User: The target's very first residue, a methionine, lies within the site this antibody Fv faces. What surrounds it?

Target, L-dopachrome isomerase from Clostridia: MPYCEILTTTKVEKAEEMKLNHEIARIIEQIPGKSERWVMTHIQDETRMAFAGTNAAPAAMITVKTFGELAPEQYDMLTKSFCQSAAQLLKVPSDRLYVTYEPITHWGWDGANF

Starting Fv: VH: EVQLVQSGAEVKKPGASVKVSCKASGYTYIDDFNYWVRQAPGQGLEWIGEIFILKGKTNFNEKFKSRATLTVDTSTSTAYLELSSLRSEDTAVYYCARGSSMAYWGQGTLVTVSS VL: DIQMTQSPSSLSASVGDRVTITCKASQNIYYRLAWFQQKPGKAPKGLIRSADYLQSGVPSRFSGSGSGTDFTLTISSLQPEDFATYYCQQSEGFPFTFGQGTKVEIK

This is the structural model for those sequences.
């Protein structure tokens, strides 16, 4: 049950949004059992962010919530993919992008918890 | 290491039912699907259906929907396929699979239906 | 149902050859295409998912490409252990469907 939130200073056009949603899903499916069929994405573009003392250059923050913990090598694999593929689609340099992971122990869907 | 271990070969008469088990080890993702695929002798692969491990929701190939039952026991990590009203054309190797895009497969269970 | 058509149905090649197998979907499946290898008497083995993502433990001589309706599996330098039948499979729509298979024989 992955939820991926993207906050970016850049504008994401409708066509780019679809490509970004597909790429997020493909990245997350690198984890066995994290089917894209359960991926929820939330994109907030044109946000105000400062990073490294400036807000004059593009920046983004990616937050990934998963039901349960992943292995350290799985987090490494996701970070590599996000910094390569998602950063390109967001038009944000990979060194101005954070990605963080939140394993969640209580996750509800369809009237019940997991 | 992920392993899917299936129950042994079965010989059945037409009209009977068969229940194939698939036990997973080294696989802890209950928010994923268990898939079932069969292969008739000398033929290609045919998707039977899937079950969402945690909640038991299923999707079937319409061809099997009236005769197939998929279940999962999460406490033993074991998925089951039950196929009823067997016919000779149901003779096949039955596979279970798990993981993104069916990355992990069981060894297969030969089901022979003969009169 | 979404039809998956593989080409060729069979091929023979020498060790070291570059081998290309194609898979065509009857409608847009975006990137939702996987490749499997099956050796005689064995279960299928996942090679590639999401058109171009290599599965864990799969040698780097295997690669996938394509999107939409046209997809390709490539073996850059064929090895003796690559003798097998290869299947593509779509996961865009139910029922999930497989191509008819491509048998690769080593000369």
């Amino acid at each position: 049950m992955p939820y991926c939130e993207i906050l970016t200073t850049t504008k994401v056009e409708k066509a780019e949004e679809m490509k970004l949603n597909h790429e997020i899903a493909r990245i997350i499916e690198q984890i066995p059992g994290k089917s894209e069929r359960w991926v929820m994405t939330h994109i907030q573009d044109e946000t105000r962010m400062a990073f490294a003392g400036t807000n004059a250059a593009p920046a983004a923050m990616i937050t990934v919530k998963t039901f349960g913990e992943l292995a350290p090598e799985q987090y490494d694999m996701l970070t590599k993919s996000f910094c390569q593929s998602a950063a390109q689609l967001l038009k944000v340099p990979s060194d101005r992008l954070y990605v963080t992971y939140e394993p969640i122990t209580h996750w509800g869907w369809d009237g019940a918890n997991f | 290491e992920v392993q899917l271990v299936q129950s042994g070969a079965e010989v059945k008469k037409p009209g009977a039912s068969v229940k194939v088990s698939c036990k997973a080890s080294g696989y802890t993702y209950i928010d994923d699907f268990n898939y079932w695929v069969r292969q008739a002798p000398g033929q290609g692969l045919e998707w039977i259906g899937e079950i969402f491990i945690l909640k038991g929701k299923t999707n079937f190939n319409e061809k099997f929907k009236s005769r197939a039952t998929l279940t999962v026991d999460t406490s033993t990590s074991t998925a089951y396929l039950e196929l009823s009203s067997l016919r000779s054309e149901d003779t096949a190797v039955y596979y279970c699979a798990r993981g993104s895009s069916m990355a992990y497969w069981g060894q297969g269970t030969l089901v022979t239906v003969s009169s | 149902d979404i039809q998956m058509t593989q080409s060729p149905s069979s091929l023979s090649a020498s060790v070291g050859d570059r081998v290309t197998i194609t898979c065509k979907a009857s409608q847009n499946i975006y990137y939702r295409l996987a490749w499997f290898q099956q050796k005689p008497g064995k279960a299928p083995k996942g090679l590639i998912r999401s058109a171009d993502y290599l599965q864990s433990g799969v040698p780097s001589r295997f690669s996938g490409s394509g999107s939409g309706t046209d997809f390709t599996l490539t073996i850059s330098s064929l090895q003796p252990e690559d003798f097998a039948t290869y299947y593509c499979q779509q996961s865009e729509g139910f029922p999930f469907t497989f191509g008819q298979g491509t048998k690769v024989e080593i000369k």

Reply: Target M1 belongs to a hydrophobic patch with W38, F67, W109 and F114, covered by the heavy chain. The light chain faces a more polar region around target H22, R26, E29 and E36. Numbering is sequential along each chain. Every structure and binding outcome here is computed rather than measured.

User: Does light-chain R32->Y give the target a stronger partner than the parent, our best design so far?

Reply: No, a much weaker one is predicted. This CDR-L1 arginine forms a salt bridge with target E36. The tyrosine candidate has no reliably modelled binding position, so poor fit of the bulky ring is only a guess.

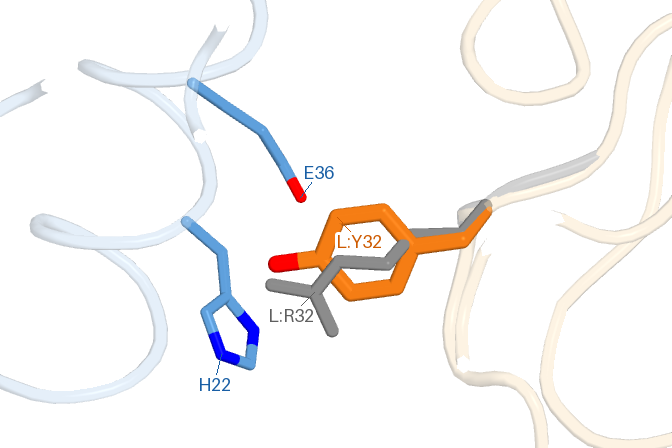
Light-chain R32->Y is overlaid on the parent's pose near target H22 and E36, with the old side chain gray, the new orange and target residues blue. In every panel, a dashed line is a polar contact in that particular model; the description keeps to bonds found in a majority of the models.

User: Identify the impact of heavy-chain D31->Y and K55->R on binding strength.

Reply: Predicted strength increases greatly, and this candidate becomes the parent. In CDR-H1, the tyrosine gives up aspartate's salt bridge to target K34 and hydrogen bond to M1, but lies against M1, F67 and now F114, while its backbone bonds to W38. In CDR-H2, the arginine trades lysine's contact with target F114 for hydrogen bonds to the backbone of W109, A112 and N113. A ring suits the hydrophobic patch and a guanidinium suits backbone carbonyls, so either could contribute.

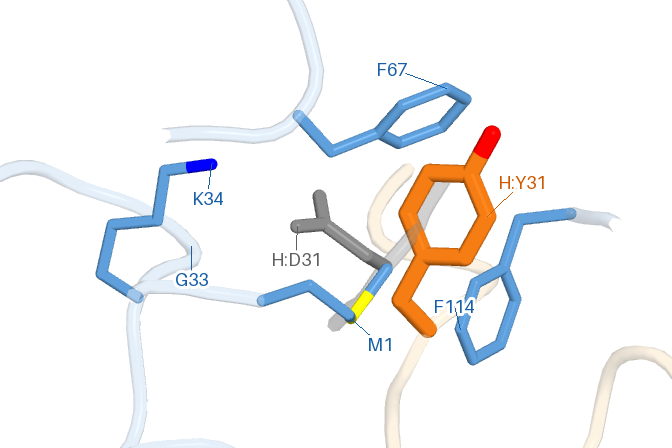
Heavy-chain D31->Y is shown with target M1, G33, K34, F67 and F114.

User: What are heavy-chain E50->D and light-chain Y30->W and F94->Y likely to do to binding?

Reply: Likely diminish it. The shorter acid keeps its salt bridge with target R37, the tryptophan still touches M18, and the new tyrosine hydrogen-bonds to R37. Elsewhere, heavy-chain S100 loses its bond to target E29 and light-chain Y31 its bond to N21. The fit may shift, but no single replacement can be blamed.

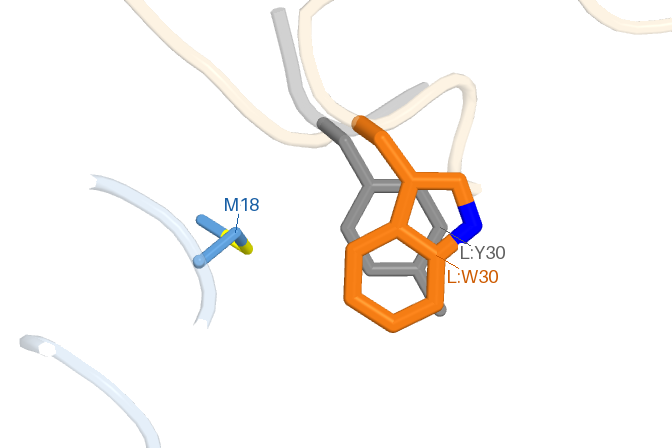
Light-chain Y30->W is shown beside target M18.

User: Does light-chain Y30->D favour binding or disfavour it?

Reply: Neither, the predictions suggest, so the parent stays. Aspartate touches target M18 as tyrosine does, which implies that this CDR-L1 contact needs no ring.

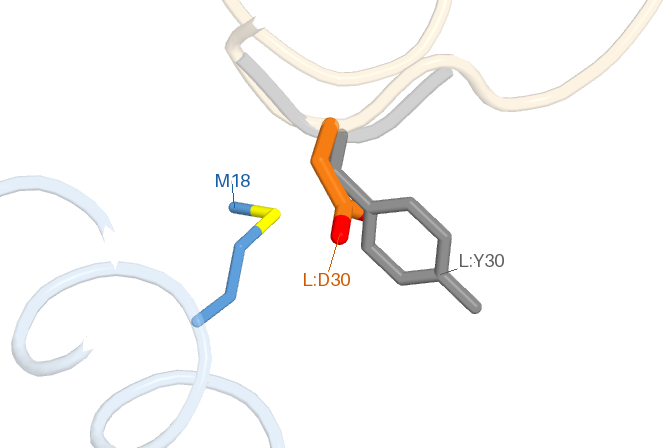
Light-chain Y30->D is shown beside target M18.

User: Were the binder to carry heavy-chain K57->S, how would it fare?

Reply: Likely worse than the parent. This CDR-H2 lysine rests against target W109 and forms a salt bridge with D110. Serine, short and uncharged, keeps no lasting contact, so reach and charge may both matter.

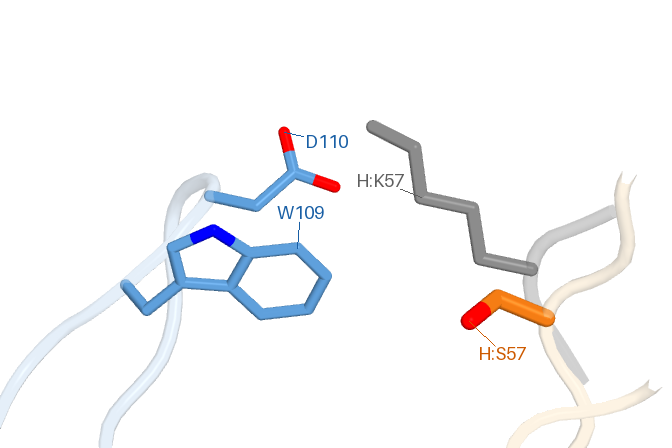
Heavy-chain K57->S is shown with target W109 and D110.

User: Does light-chain Y30->M make a stronger partner?

Reply: No, an equivalent one is predicted. Methionine also meets target M18, again suggesting a tolerant position. Light-chain Y31 loses its hydrogen bonds, while light-chain S50 gains one to target E36.

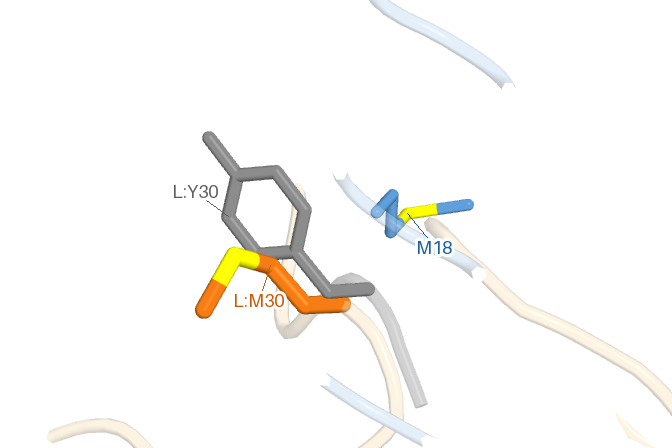
Light-chain Y30->M is shown beside target M18.

User: What is the impact of heavy-chain Y29->H, Y31->R and S100->G?

Reply: Predicted binding strength decreases. Histidine only grazes target G33, whereas tyrosine covers P32 and G33. Arginine still reaches target M1, F67 and F114, but brings charge to a hydrophobic patch, and the backbone bond to W38 disappears. Glycine in CDR-H3 drops serine's bond to target E29. Any of these could be costly.

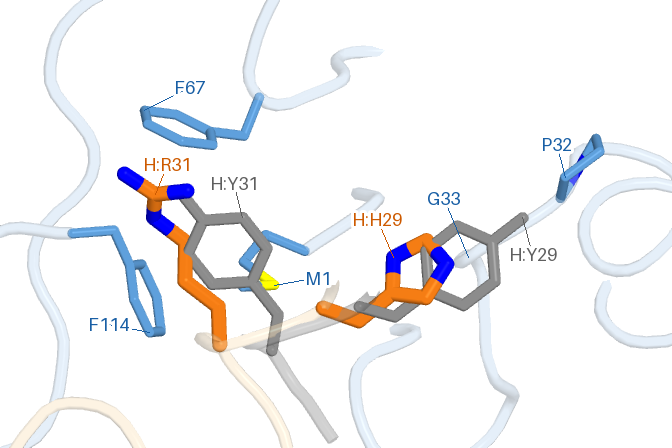
Heavy-chain Y31->R and Y29->H are shown with target M1, P32, G33, F67 and F114.

User: What are heavy-chain F33->W and light-chain Y31->F likely to do?

Reply: Likely nothing overall, and neither is kept. The tryptophan adds target W109 to its contacts with R37 and W38. The phenylalanine loses the hydrogen bonds to target N21 and E36 but still lies against both and H22, adding A25. The hydroxyl may be dispensable, unless the replacements offset each other.

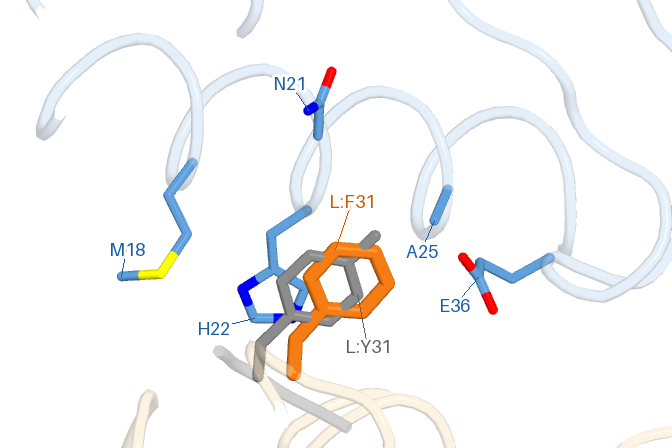
Light-chain Y31->F is shown with target M18, N21, H22, A25 and E36.

User: Do light-chain Y31->R, D52->E and Y53->N favour binding?

Reply: They strongly disfavour it in the predictions. In CDR-L2, the glutamate preserves a bond to target H22 and the asparagine still touches R26. The arginine, however, meets only target H22, losing N21 and E36. That makes it the main suspect, though it is not tested alone.

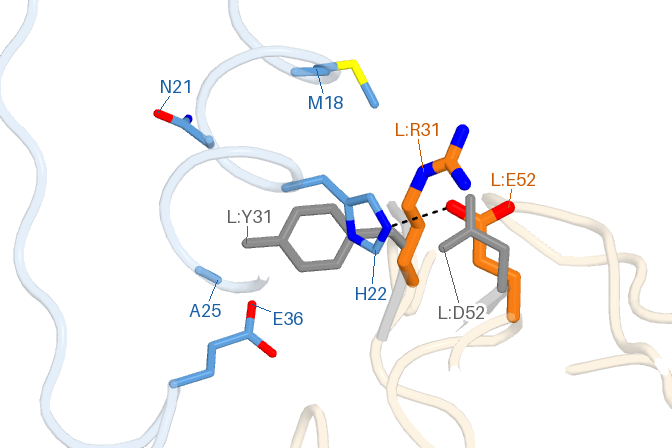
Light-chain Y31->R and D52->E are shown with target M18, N21, H22, A25 and E36.

User: How would the binder fare with heavy-chain Y29->H and light-chain Y31->N?

Reply: Likely far worse than the parent. The histidine loses target P32, and the asparagine retains only H22. Both cover less surface than tyrosine, a plausible cause that cannot be divided between them.

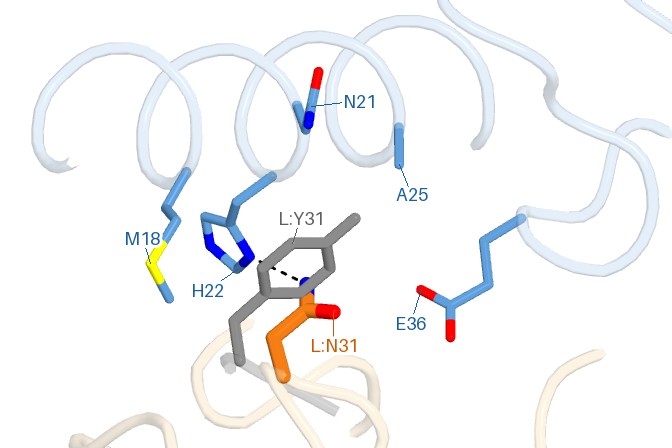
Light-chain Y31->N is shown with target M18, N21, H22, A25 and E36.

User: Do heavy-chain Y35->R and S100->E, with light-chain Y31->F, give a stronger partner?

Reply: No, a much weaker one is expected. The heavy-chain replacements turn hydrogen bonds into like-charge encounters: arginine beside target R37 and glutamate beside target E29. The phenylalanine sits as it does in the earlier neutral candidate, so repulsion is the likelier explanation.

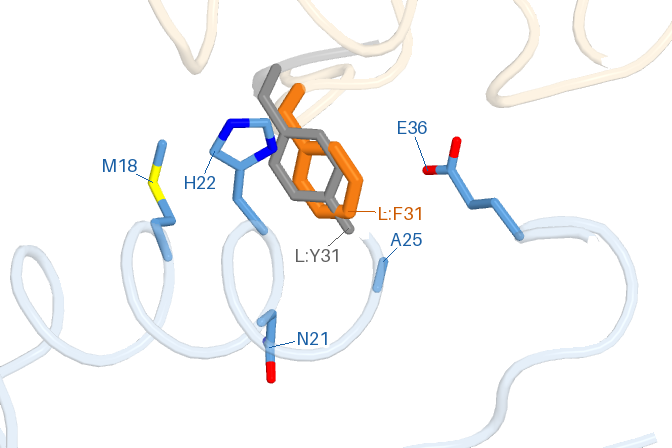
Light-chain Y31->F is shown with target M18, N21, H22, A25 and E36.

User: Identify the impact of light-chain R32->Q.

Reply: Predicted strength is essentially unaffected, and the parent stays. Glutamine exchanges the salt bridge to target E36 for a hydrogen bond. Considering the tyrosine result too, a flexible polar side chain seems more important here than charge.

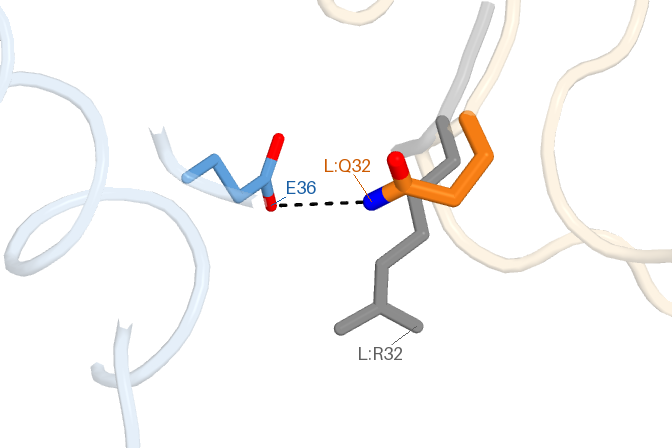
Light-chain R32->Q is shown beside target E36.

User: What are heavy-chain F52->Y and light-chain F94->L likely to do?

Reply: Likely diminish binding. The tyrosine keeps target W38 and W109 but loses F114, perhaps because its hydroxyl suits that hydrophobic spot poorly. The leucine in CDR-L3 loses a faint contact with target R37. Either could be responsible.

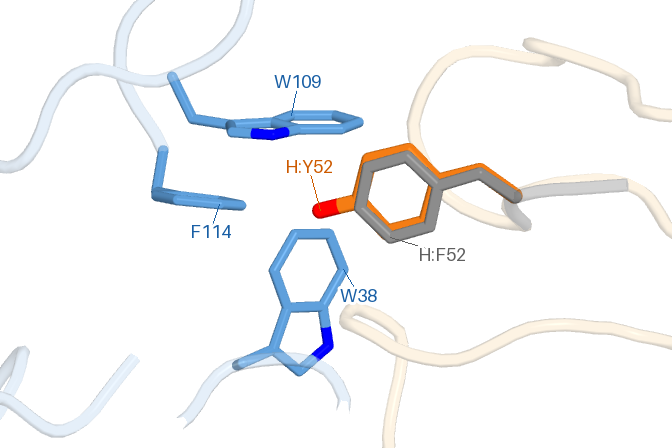
Heavy-chain F52->Y is shown with target W38, W109 and F114.

User: Does heavy-chain S100->N favour binding or disfavour it?

Reply: It is predicted to favour it, making this candidate the parent. Serine bonds to target E29, whereas asparagine bonds to S35 and the backbone of K34. Its longer amide can both donate and accept hydrogen bonds, which probably suits this polar spot.

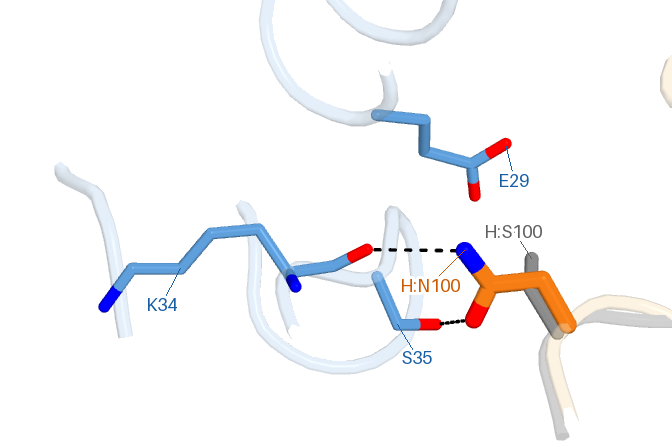
Heavy-chain S100->N is shown with target E29, K34 and S35.

User: Were the binder to carry light-chain Y31->S, how would it fare?

Reply: Likely worse than the parent. Tyrosine spans target N21, H22, A25 and E36, while serine reaches only H22. A hydroxyl without the ring's reach appears insufficient.

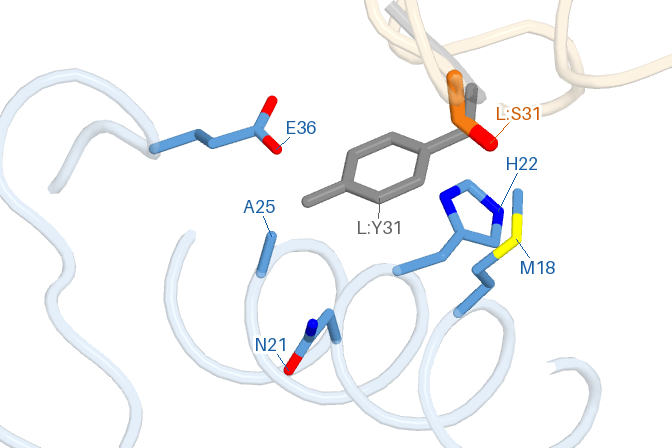
Light-chain Y31->S is shown with target M18, N21, H22, A25 and E36.

User: Do heavy-chain N34->D and light-chain Y53->R and G93->D make a stronger partner?

Reply: Yes, a stronger one is predicted, and all are carried into the new parent. Where tyrosine simply rests on target R26, arginine also bonds to the side chain and backbone of H22. Those bonds may outweigh its closeness to the like-charged R26. Neither aspartate makes steady target contact, but indirect effects remain possible. Heavy-chain N100 also switches from target K34 toward E29.

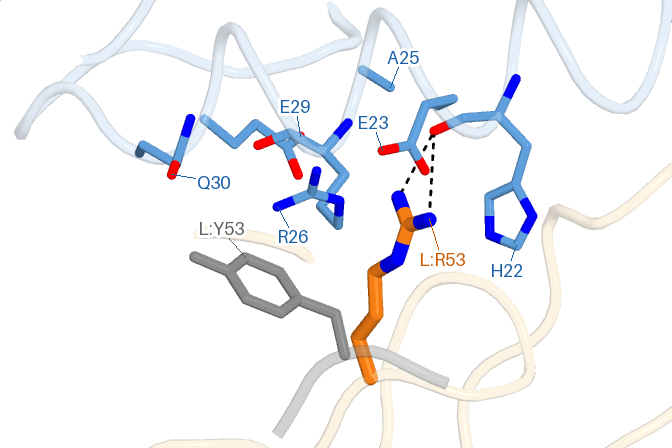
Light-chain Y53->R is shown with target H22, E23, A25, R26, E29 and Q30.

User: What is the impact of light-chain Y31->L?

Reply: Predicted binding strength decreases sharply. Leucine keeps target H22 but loses M18, N21 and E36, and neighbouring light-chain R32 loses its salt bridge. Hydrophobicity alone seems inadequate, and a long, flat ring probably fits better.

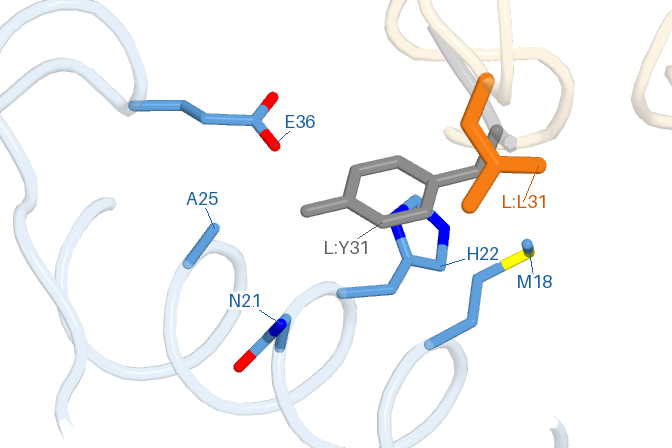
Light-chain Y31->L is shown with target M18, N21, H22, A25 and E36.

User: What are heavy-chain F52->K and R55->W, with light-chain R53->W, likely to do?

Reply: Likely diminish binding. The lysine loses target F114 and puts positive charge near R37. The heavy-chain tryptophan lies against target W38, W109 and F114 but forfeits arginine's backbone bonds. The light-chain tryptophan gives up target H22 for contact with E29 and Q30. The added ring contact apparently fails to repay the combined losses.

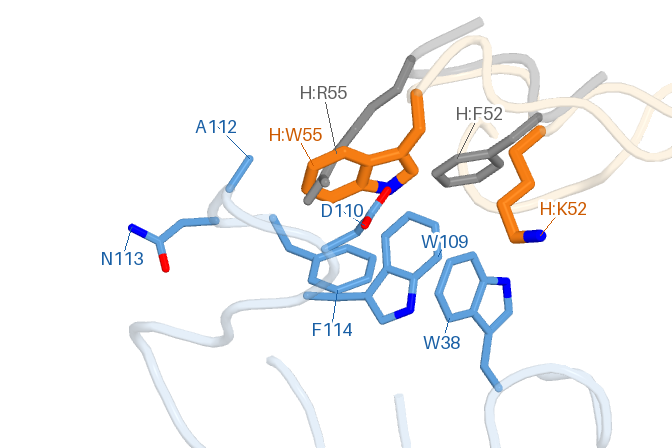
Heavy-chain R55->W and F52->K are shown with target W38, W109, D110, A112, N113 and F114.

User: Which design comes out best overall?

Reply: The one carrying heavy-chain D31->Y, N34->D, K55->R and S100->N with light-chain Y53->R and G93->D. It is predicted to bind far better than the start, with a confidently modelled interface.

Final Fv: VH: EVQLVQSGAEVKKPGASVKVSCKASGYTYIYDFDYWVRQAPGQGLEWIGEIFILRGKTNFNEKFKSRATLTVDTSTSTAYLELSSLRSEDTAVYYCARGNSMAYWGQGTLVTVSS VL: DIQMTQSPSSLSASVGDRVTITCKASQNIYYRLAWFQQKPGKAPKGLIRSADRLQSGVPSRFSGSGSGTDFTLTISSLQPEDFATYYCQQSEDFPFTFGQGTKVEIK

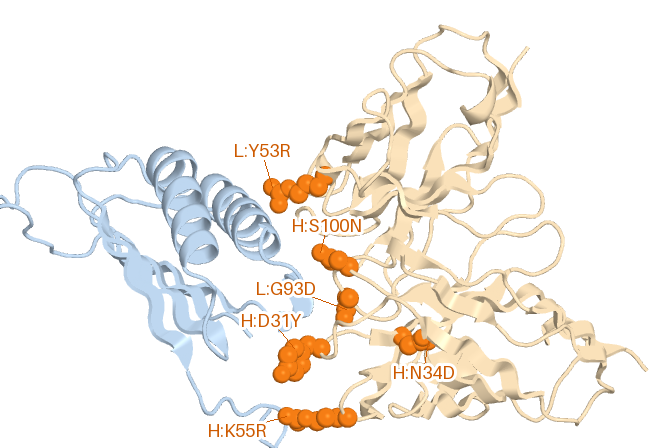
The final complex shows the target in pale blue, the binder in pale orange and side chains that differ from the start as orange spheres.

User: What does this target want from a binder?

Reply: The predictions favour aromatic rings at heavy-chain 31, 33 and 52, covering target M1, W38, F67, W109 and F114. Around that patch they favour heavy-chain R55 for backbone hydrogen bonds, K57 for target D110, and Y35 and E50 for target R37. Heavy-chain 100 does best as asparagine, near target E29 and S35.

On the light chain, they favour an aromatic ring at 31, spanning target N21, H22 and E36, and arginine or glutamine at 32. Arginine at 53 appears to suit target H22, while position 30 tolerates varied side chains. Several of these preferences rest on grouped replacements and are less certain.

The predictions argue against serine or leucine at light-chain 31, tyrosine at light-chain 32 and serine at heavy-chain 57. They also suggest avoiding positive charge beside target R37 and negative charge beside target E29.